# Fitting a minibinder to a strand edge on a bacterial 5'-nucleotidase

The exposed edge of a β-sheet poses a particular chemical problem. Its backbone offers hydrogen bonds, but water can make those too, so a binder has to replace that water while also accommodating the side chains nearby. The target here, a bacterial 5'-nucleotidase, presented such an edge beside a helix, and the binder was a 66-residue miniprotein.

Target sequence: MVKDFVFGVDLDGVCADFYGKMRAVMAEWRGVDVETLTPHVSYGLPEWGLLPNEYGRLHRFAVTQRDLFLSVDPVPGAAQAIRRLGTEGVRIRIITHRLFIRYFHKIAVAQTVDWLDRHGIPYWDLCFMRDKALVDADVYVEDSPENIERLQEAGKVVVAFTNSTNVHMHPGPVLRADNWTSVEEIVRDRYYGWLRKANKKLPEAPGHEPPWPNCRHVS

Starting binder: MKEKALEFVQEVLPEWELLSIREKELSVIFRLERKDGERKKVVHYYPTPDADDFELIISPDDGSDN

Every structure and every effect of a sequence change was computed, not measured.

In the starting model, the binder's fourth strand ran along target residues W124 to R130, with L56 and I58 making backbone hydrogen bonds to the target's F128 and L126. The binder's first helix laid F8, E11 and V12 against the target helix around K106 and V109. Throughout, residues numbered 99 or higher are the target's. Each mutant was made from, and compared with, the best design so far, called the baseline.

## The loop and helix beside the paired strand

The first change was D53A, in the loop leading into the binder's fourth strand, where the aspartate only grazed the target's L99 and H105. It left a far weaker predicted binder. The mutant could not be placed on the target with confidence, and the aspartate's slight contacts did not explain so large a loss.

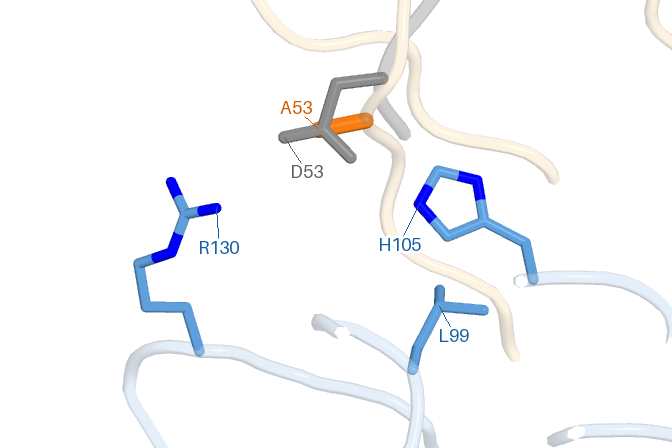
D53A near target L99, H105 and R130, with the old side chain in gray, the new one in orange and target residues in blue. The close-ups each come from a single predicted structure, whose polar contacts are dashed; the description keeps to bonds found in a majority of the models.

Next came V12Y with H44F. V12 had rested against the target's K106, V109 and A110, while H44, in the third strand, had no lasting target contact. This mutant was predicted to bind more tightly and became the baseline. Y12 lay on V109 and A110, and the binder's F54 gained contact with L99. The larger ring may have covered the nonpolar patch better, although F44, still without a steady contact, could have helped through the binder's fold.

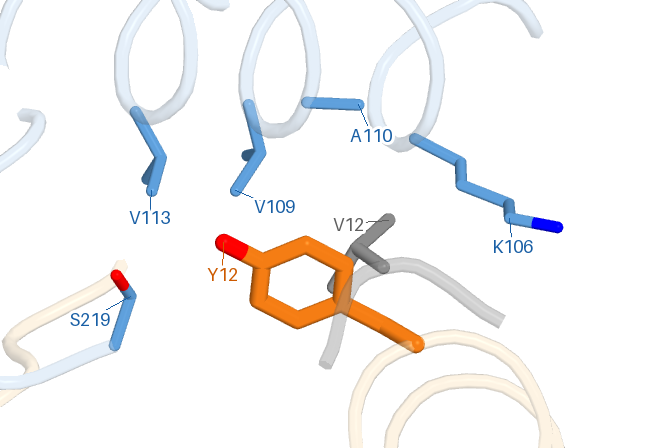
V12Y beside target K106, V109, A110 and V113.

K40H was paired with I58M. Both original residues touched the target's V218, and I58 also made its backbone bond to L126. Following these changes, the binder was expected to hold far less tightly. The backbone bond survived and H40 hydrogen-bonded to the target's H217, but neither position still touched V218. That lost packing may have mattered, though the two changes could not be judged separately.

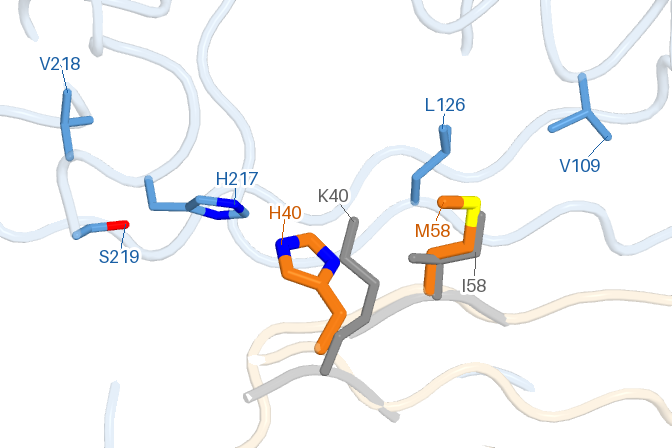
I58M and K40H with target V109, L126, H217 and V218.

Another mutant combined Y12F, at the tyrosine covering V109 and A110, with D52S, at a loop aspartate hydrogen-bonded to the target's Y103. With both in place, the modelled target was engaged about as well as by the baseline, and neither was kept. F12 touched V109 and V113, while S52 only brushed the target. Apparently neither the tyrosine hydroxyl nor the bond to Y103 was essential.

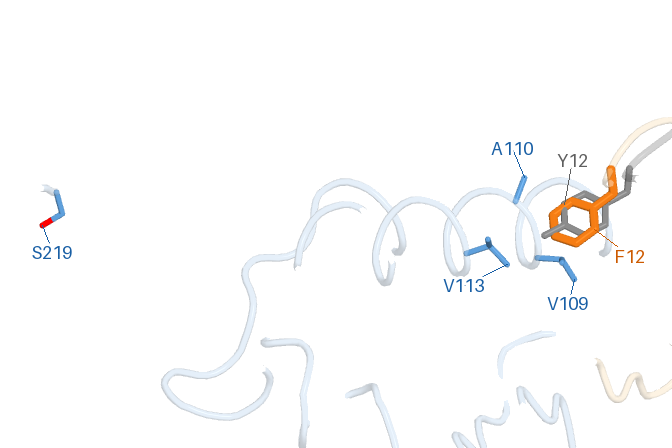
Y12F against target V109, A110 and V113.

## Along the strand edge

L56T and P60L both altered the fourth strand. L56 lay against the target's F128 and paired with its backbone, and P60 leaned on W124. With these changes, predicted binding fell steeply. Those contacts persisted and L60 added a backbone bond to W124, but the binder shifted, and its helix lost the F8–H105, E11–K106 and Y12–V109 packing. A small, polar threonine may have suited the greasy surroundings of F128 poorly, although P60L could also have been responsible.

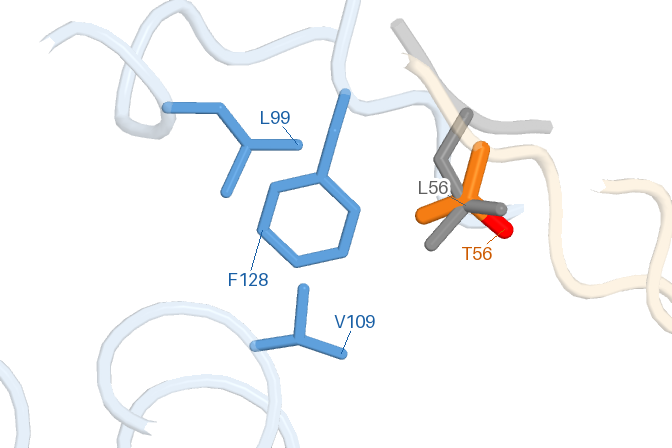
L56T among target L99, V109 and F128.

L56F put an aromatic ring at that same position beside F128, and came with K40I, at the lysine touching V218. The pair reduced predicted affinity. F56 reached L99 and V109 as well as F128, while I40 made no steady contact. The binder shifted again, pulling Y12 off A110 and F54 off L99. The ring may have been too bulky to fit without displacing its neighbors, but its effect was not isolated.

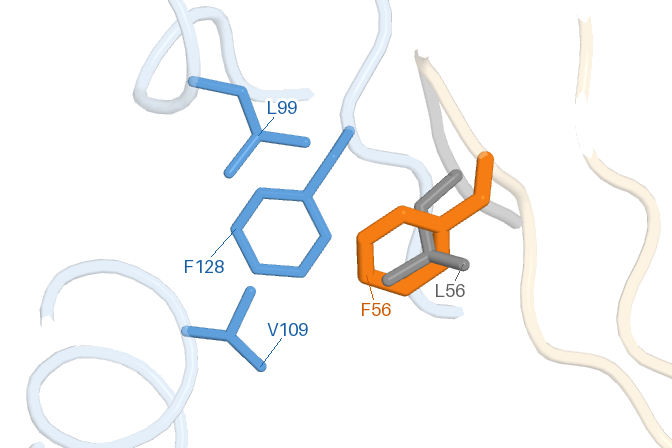
L56F among target L99, V109 and F128.

R34E was tried with E55Y. R34, in the second strand, scarcely reached the target's S219, whereas E55 lay against M129 and hydrogen-bonded to the backbone of R130. Together the changes left a much weaker binder in the prediction. E34 formed a salt bridge with the target's R216, but Y55 lost the bond to R130, and the binder's helix gave up some of its packing.

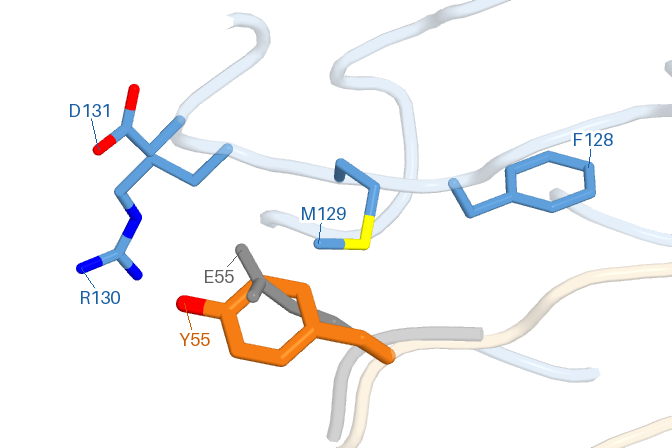
E55Y, from the double mutant, beside target F128, M129, R130 and D131.

E55Y was then made alone, replacing only the glutamate that met M129 and R130. This mutant was predicted to bind far less tightly than the baseline, so R34E was not needed for the loss. Tyrosine kept the M129 contact but again lacked the hydrogen bond. A carboxylate is a good acceptor for a backbone NH, and the long, rigid phenol probably could not stand in for it.

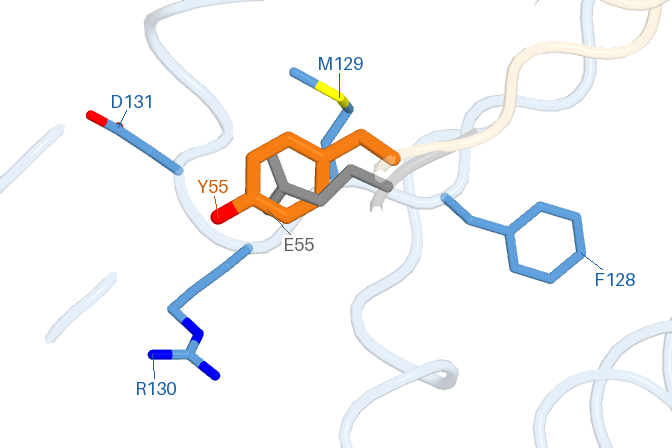
E55Y alone, beside target F128, M129, R130 and D131.

L56M and S59N changed the leucine against F128 and the serine against the target's D125. Following both, the binder was expected to hold about as tightly as the baseline, which stayed unchanged. M56 kept the backbone pairing and added V109, and N59 touched W124 as well as D125. Flexible, nonpolar methionine seemed a fair substitute for leucine, but the added contacts brought no clear gain.

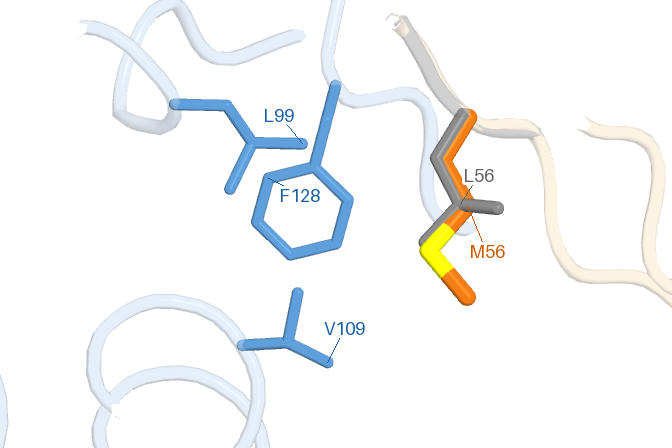
L56M among target L99, V109 and F128.

## The helix face and the strand's side chains

Y12W enlarged the aromatic residue lying on the target's V109 and A110. With tryptophan in place, the target was predicted to be engaged about as well as before, and tyrosine stayed. W12 touched the same residues, suggesting that this patch had little more to offer a bigger ring.

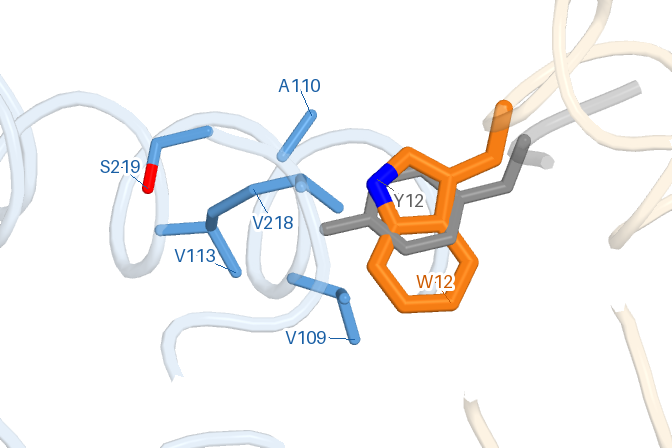
Y12W against target V109, A110 and V113.

E55D shortened, by one methylene, the acid that met M129 and the R130 backbone. Predicted binding rose, and the mutant became the baseline. D55 kept both interactions and added a salt bridge with R130, while the binder's D52 formed one with R102. The shorter side chain probably held its charge where it could meet both the backbone and the side chain of R130.

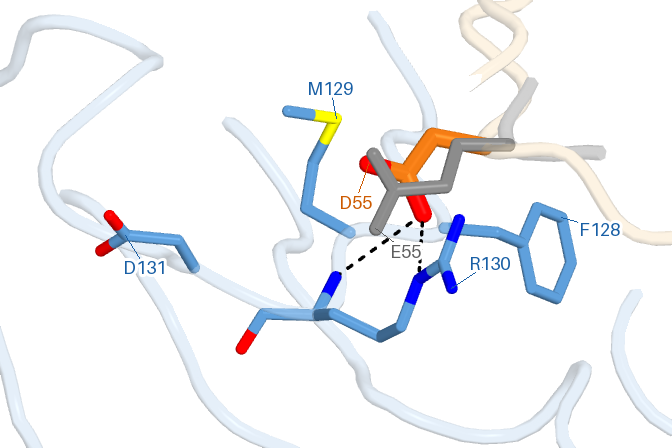
E55D beside target F128, M129, R130 and D131.

Y12T and I57V shrank the tyrosine on V109 and A110 and the isoleucine spanning the target's C127 and M129. The combination lowered computed affinity. T12 touched only K106, and V57 kept C127 but no longer reached M129. Reduced nonpolar coverage was a plausible cause, though this mutant could not show which position mattered more.

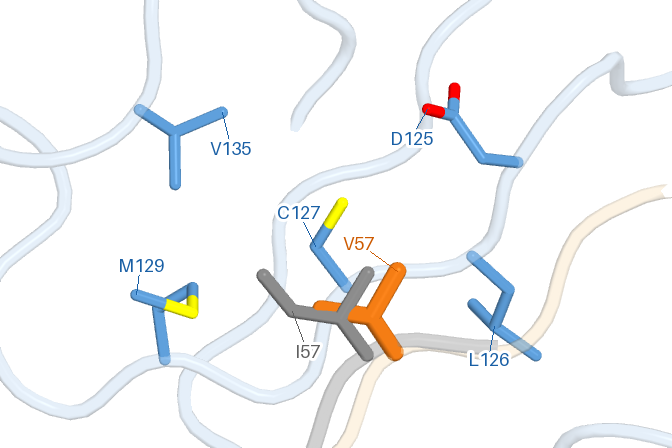
I57V near target D125, C127, M129 and V135.

E11Q came with F54W. E11 formed a salt bridge with the target's K106, and F54 sat against L99 and H105. The changes left a weaker predicted binder. Q11 still touched K106 and made a backbone hydrogen bond to it, W54 kept the phenylalanine's partners, and the binder's D53 gained a salt bridge with R130. Losing the charge pair at K106 may have outweighed that gain, or the indole may have fitted less well.

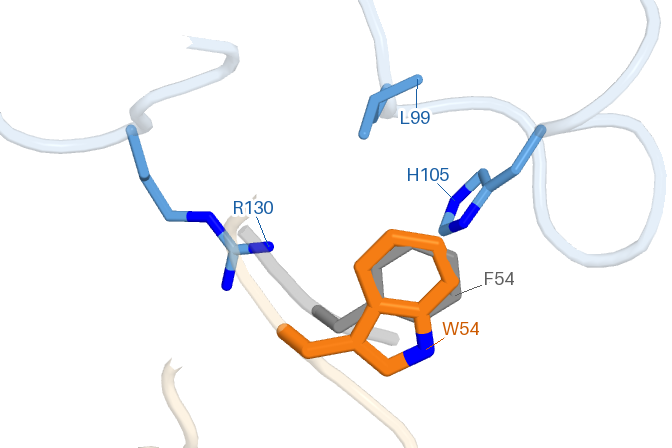
F54W near target L99, H105 and R130.

F8Y and S59G changed a phenylalanine nestled among the target's H105, K106 and V109, and a serine that by now only skimmed W124 and D125. This mutant was modelled to bind less tightly than the baseline. Y8 hydrogen-bonded to H105 but lost V109, and G59 remained at the fringe. The hydroxyl may have drawn the ring off its nonpolar seat, and glycine may have loosened the strand.

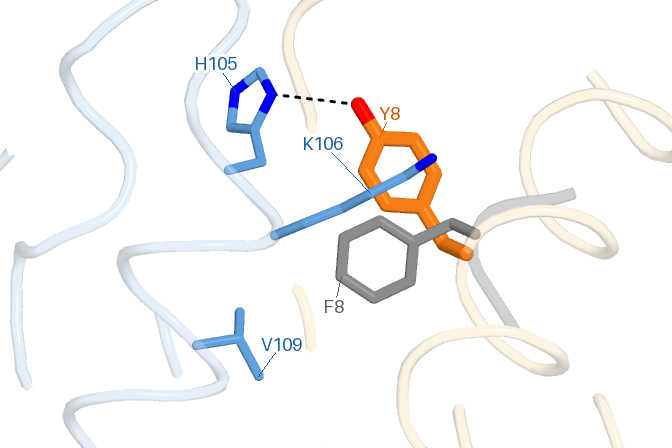
F8Y among target H105, K106 and V109.

E11K, made alone, reversed the charge of the glutamate paired with K106. Following this change, the binder was expected to hold less tightly. K11 still touched the target's lysine, but the salt bridge had given way to neighboring positive charges. Together with the E11Q mutant, this suggested that the position needed an acid more than mere contact.

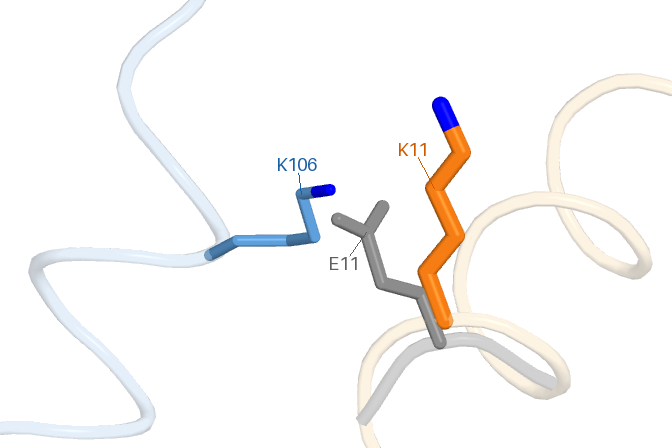
E11K next to target K106.

## The ends of the strand and their surroundings

D55S and P60L altered opposite ends of the fourth strand, where D55 engaged M129 and R130 and P60 rested on W124. With both in place, the modelled target was engaged far worse than by the baseline. S55 kept M129 but lost the hydrogen bond and salt bridge to R130, and the D52–R102 bridge also disappeared. L60 again added a backbone bond to W124. Losing the acid was a likely cause, given E55Y, although leucine may have contributed.

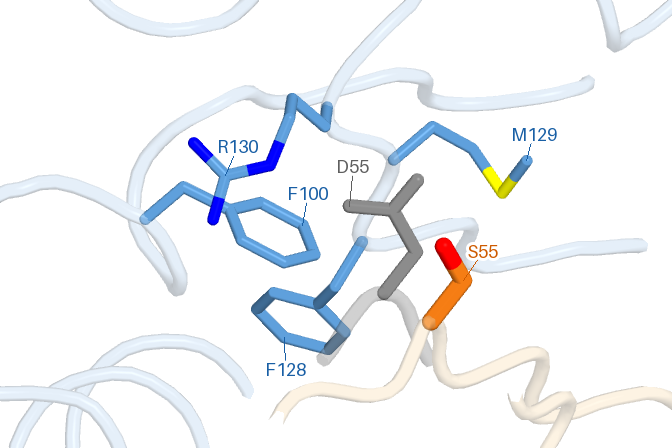
D55S near target F100, F128, M129 and R130.

Y12T was paired with P60K, replacing the tyrosine on V109 and A110 and the proline on W124. The pair enhanced predicted affinity and became the baseline. K60 kept the W124 contact and added a backbone hydrogen bond to it, while T12 touched K106, V109 and A110. The binder's E7 also gained a salt bridge with K106, L56 reached V109, and I58 settled against L126.

Unlike proline, lysine has a backbone NH, which may have helped extend the strand pairing. Yet leucine had made that bond in two poorly faring mutants, and threonine had fared worse alongside I57V. The gain therefore belonged to the combination, perhaps because it let helix and strand seat well together.

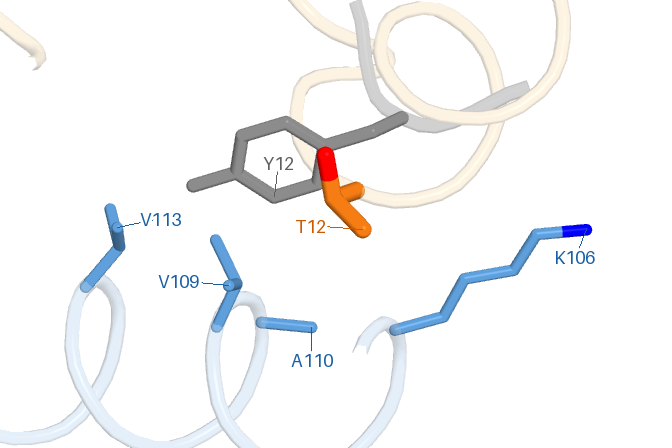
Y12T against target K106, V109, A110 and V113.

R34E was combined with F54Y. R34 had no persistent target contact, and F54 lay against L99 and H105. Predicted binding stayed about level, and neither change was kept. E34 remained unengaged, while Y54 gave up L99 and hydrogen-bonded to H105. The polar gain may have roughly offset the lost packing.

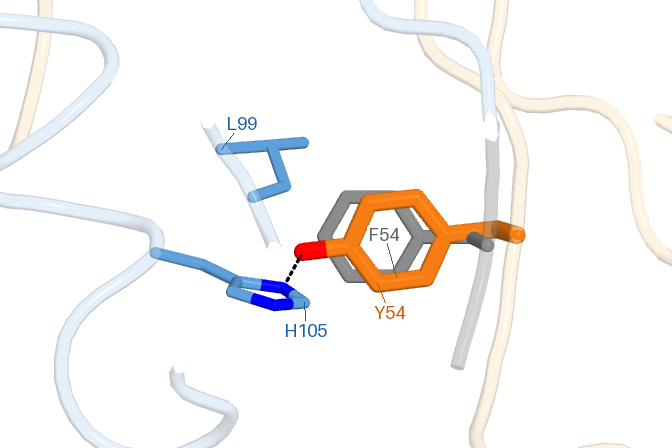
F54Y beside target L99 and H105.

## The whole interface

The best design carried V12T, H44F, E55D and P60K relative to the start. It was predicted to bind far better than the starting binder, with a confidently modelled interface.

Final binder: MKEKALEFVQETLPEWELLSIREKELSVIFRLERKDGERKKVVFYYPTPDADDFDLIISKDDGSDN

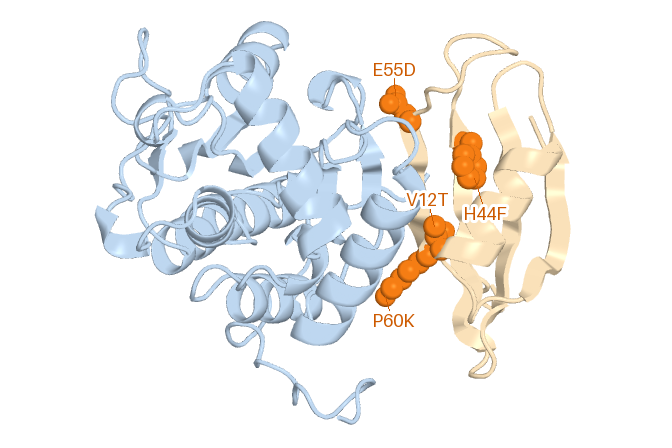
The final complex, with the target in pale blue, the binder in pale orange and side chains that differ from the start as orange spheres.

The predictions favored a binder strand paired with the target's F128, L126 and W124 through the backbones of positions 56, 58 and 60. The clearest side-chain preferences were for acids: one at 55 facing R130, with aspartate better than glutamate, and a glutamate at 11 facing K106. D53 was also worth keeping, for reasons its contacts did not reveal.

Between those charges, the favored designs offered nonpolar packing, with phenylalanine at 8 against the target helix, leucine or methionine at 56 against F128, isoleucine at 57 across C127 and M129, and phenylalanine or tyrosine at 54 beside H105. These preferences came from paired changes and were less certain. Position 12 did well when it covered V109, whether as an aromatic residue or as threonine accompanied by lysine at 60.

The predictions argued against removing the acid at 55, placing a positive charge at 11 or trimming D53 to alanine. More tentatively, they disfavored threonine or phenylalanine at 56, leucine at 60 and the K40H–I58M pair. A new hydrogen bond or salt bridge was no guarantee of better predicted binding, especially when established contacts were lost along the way.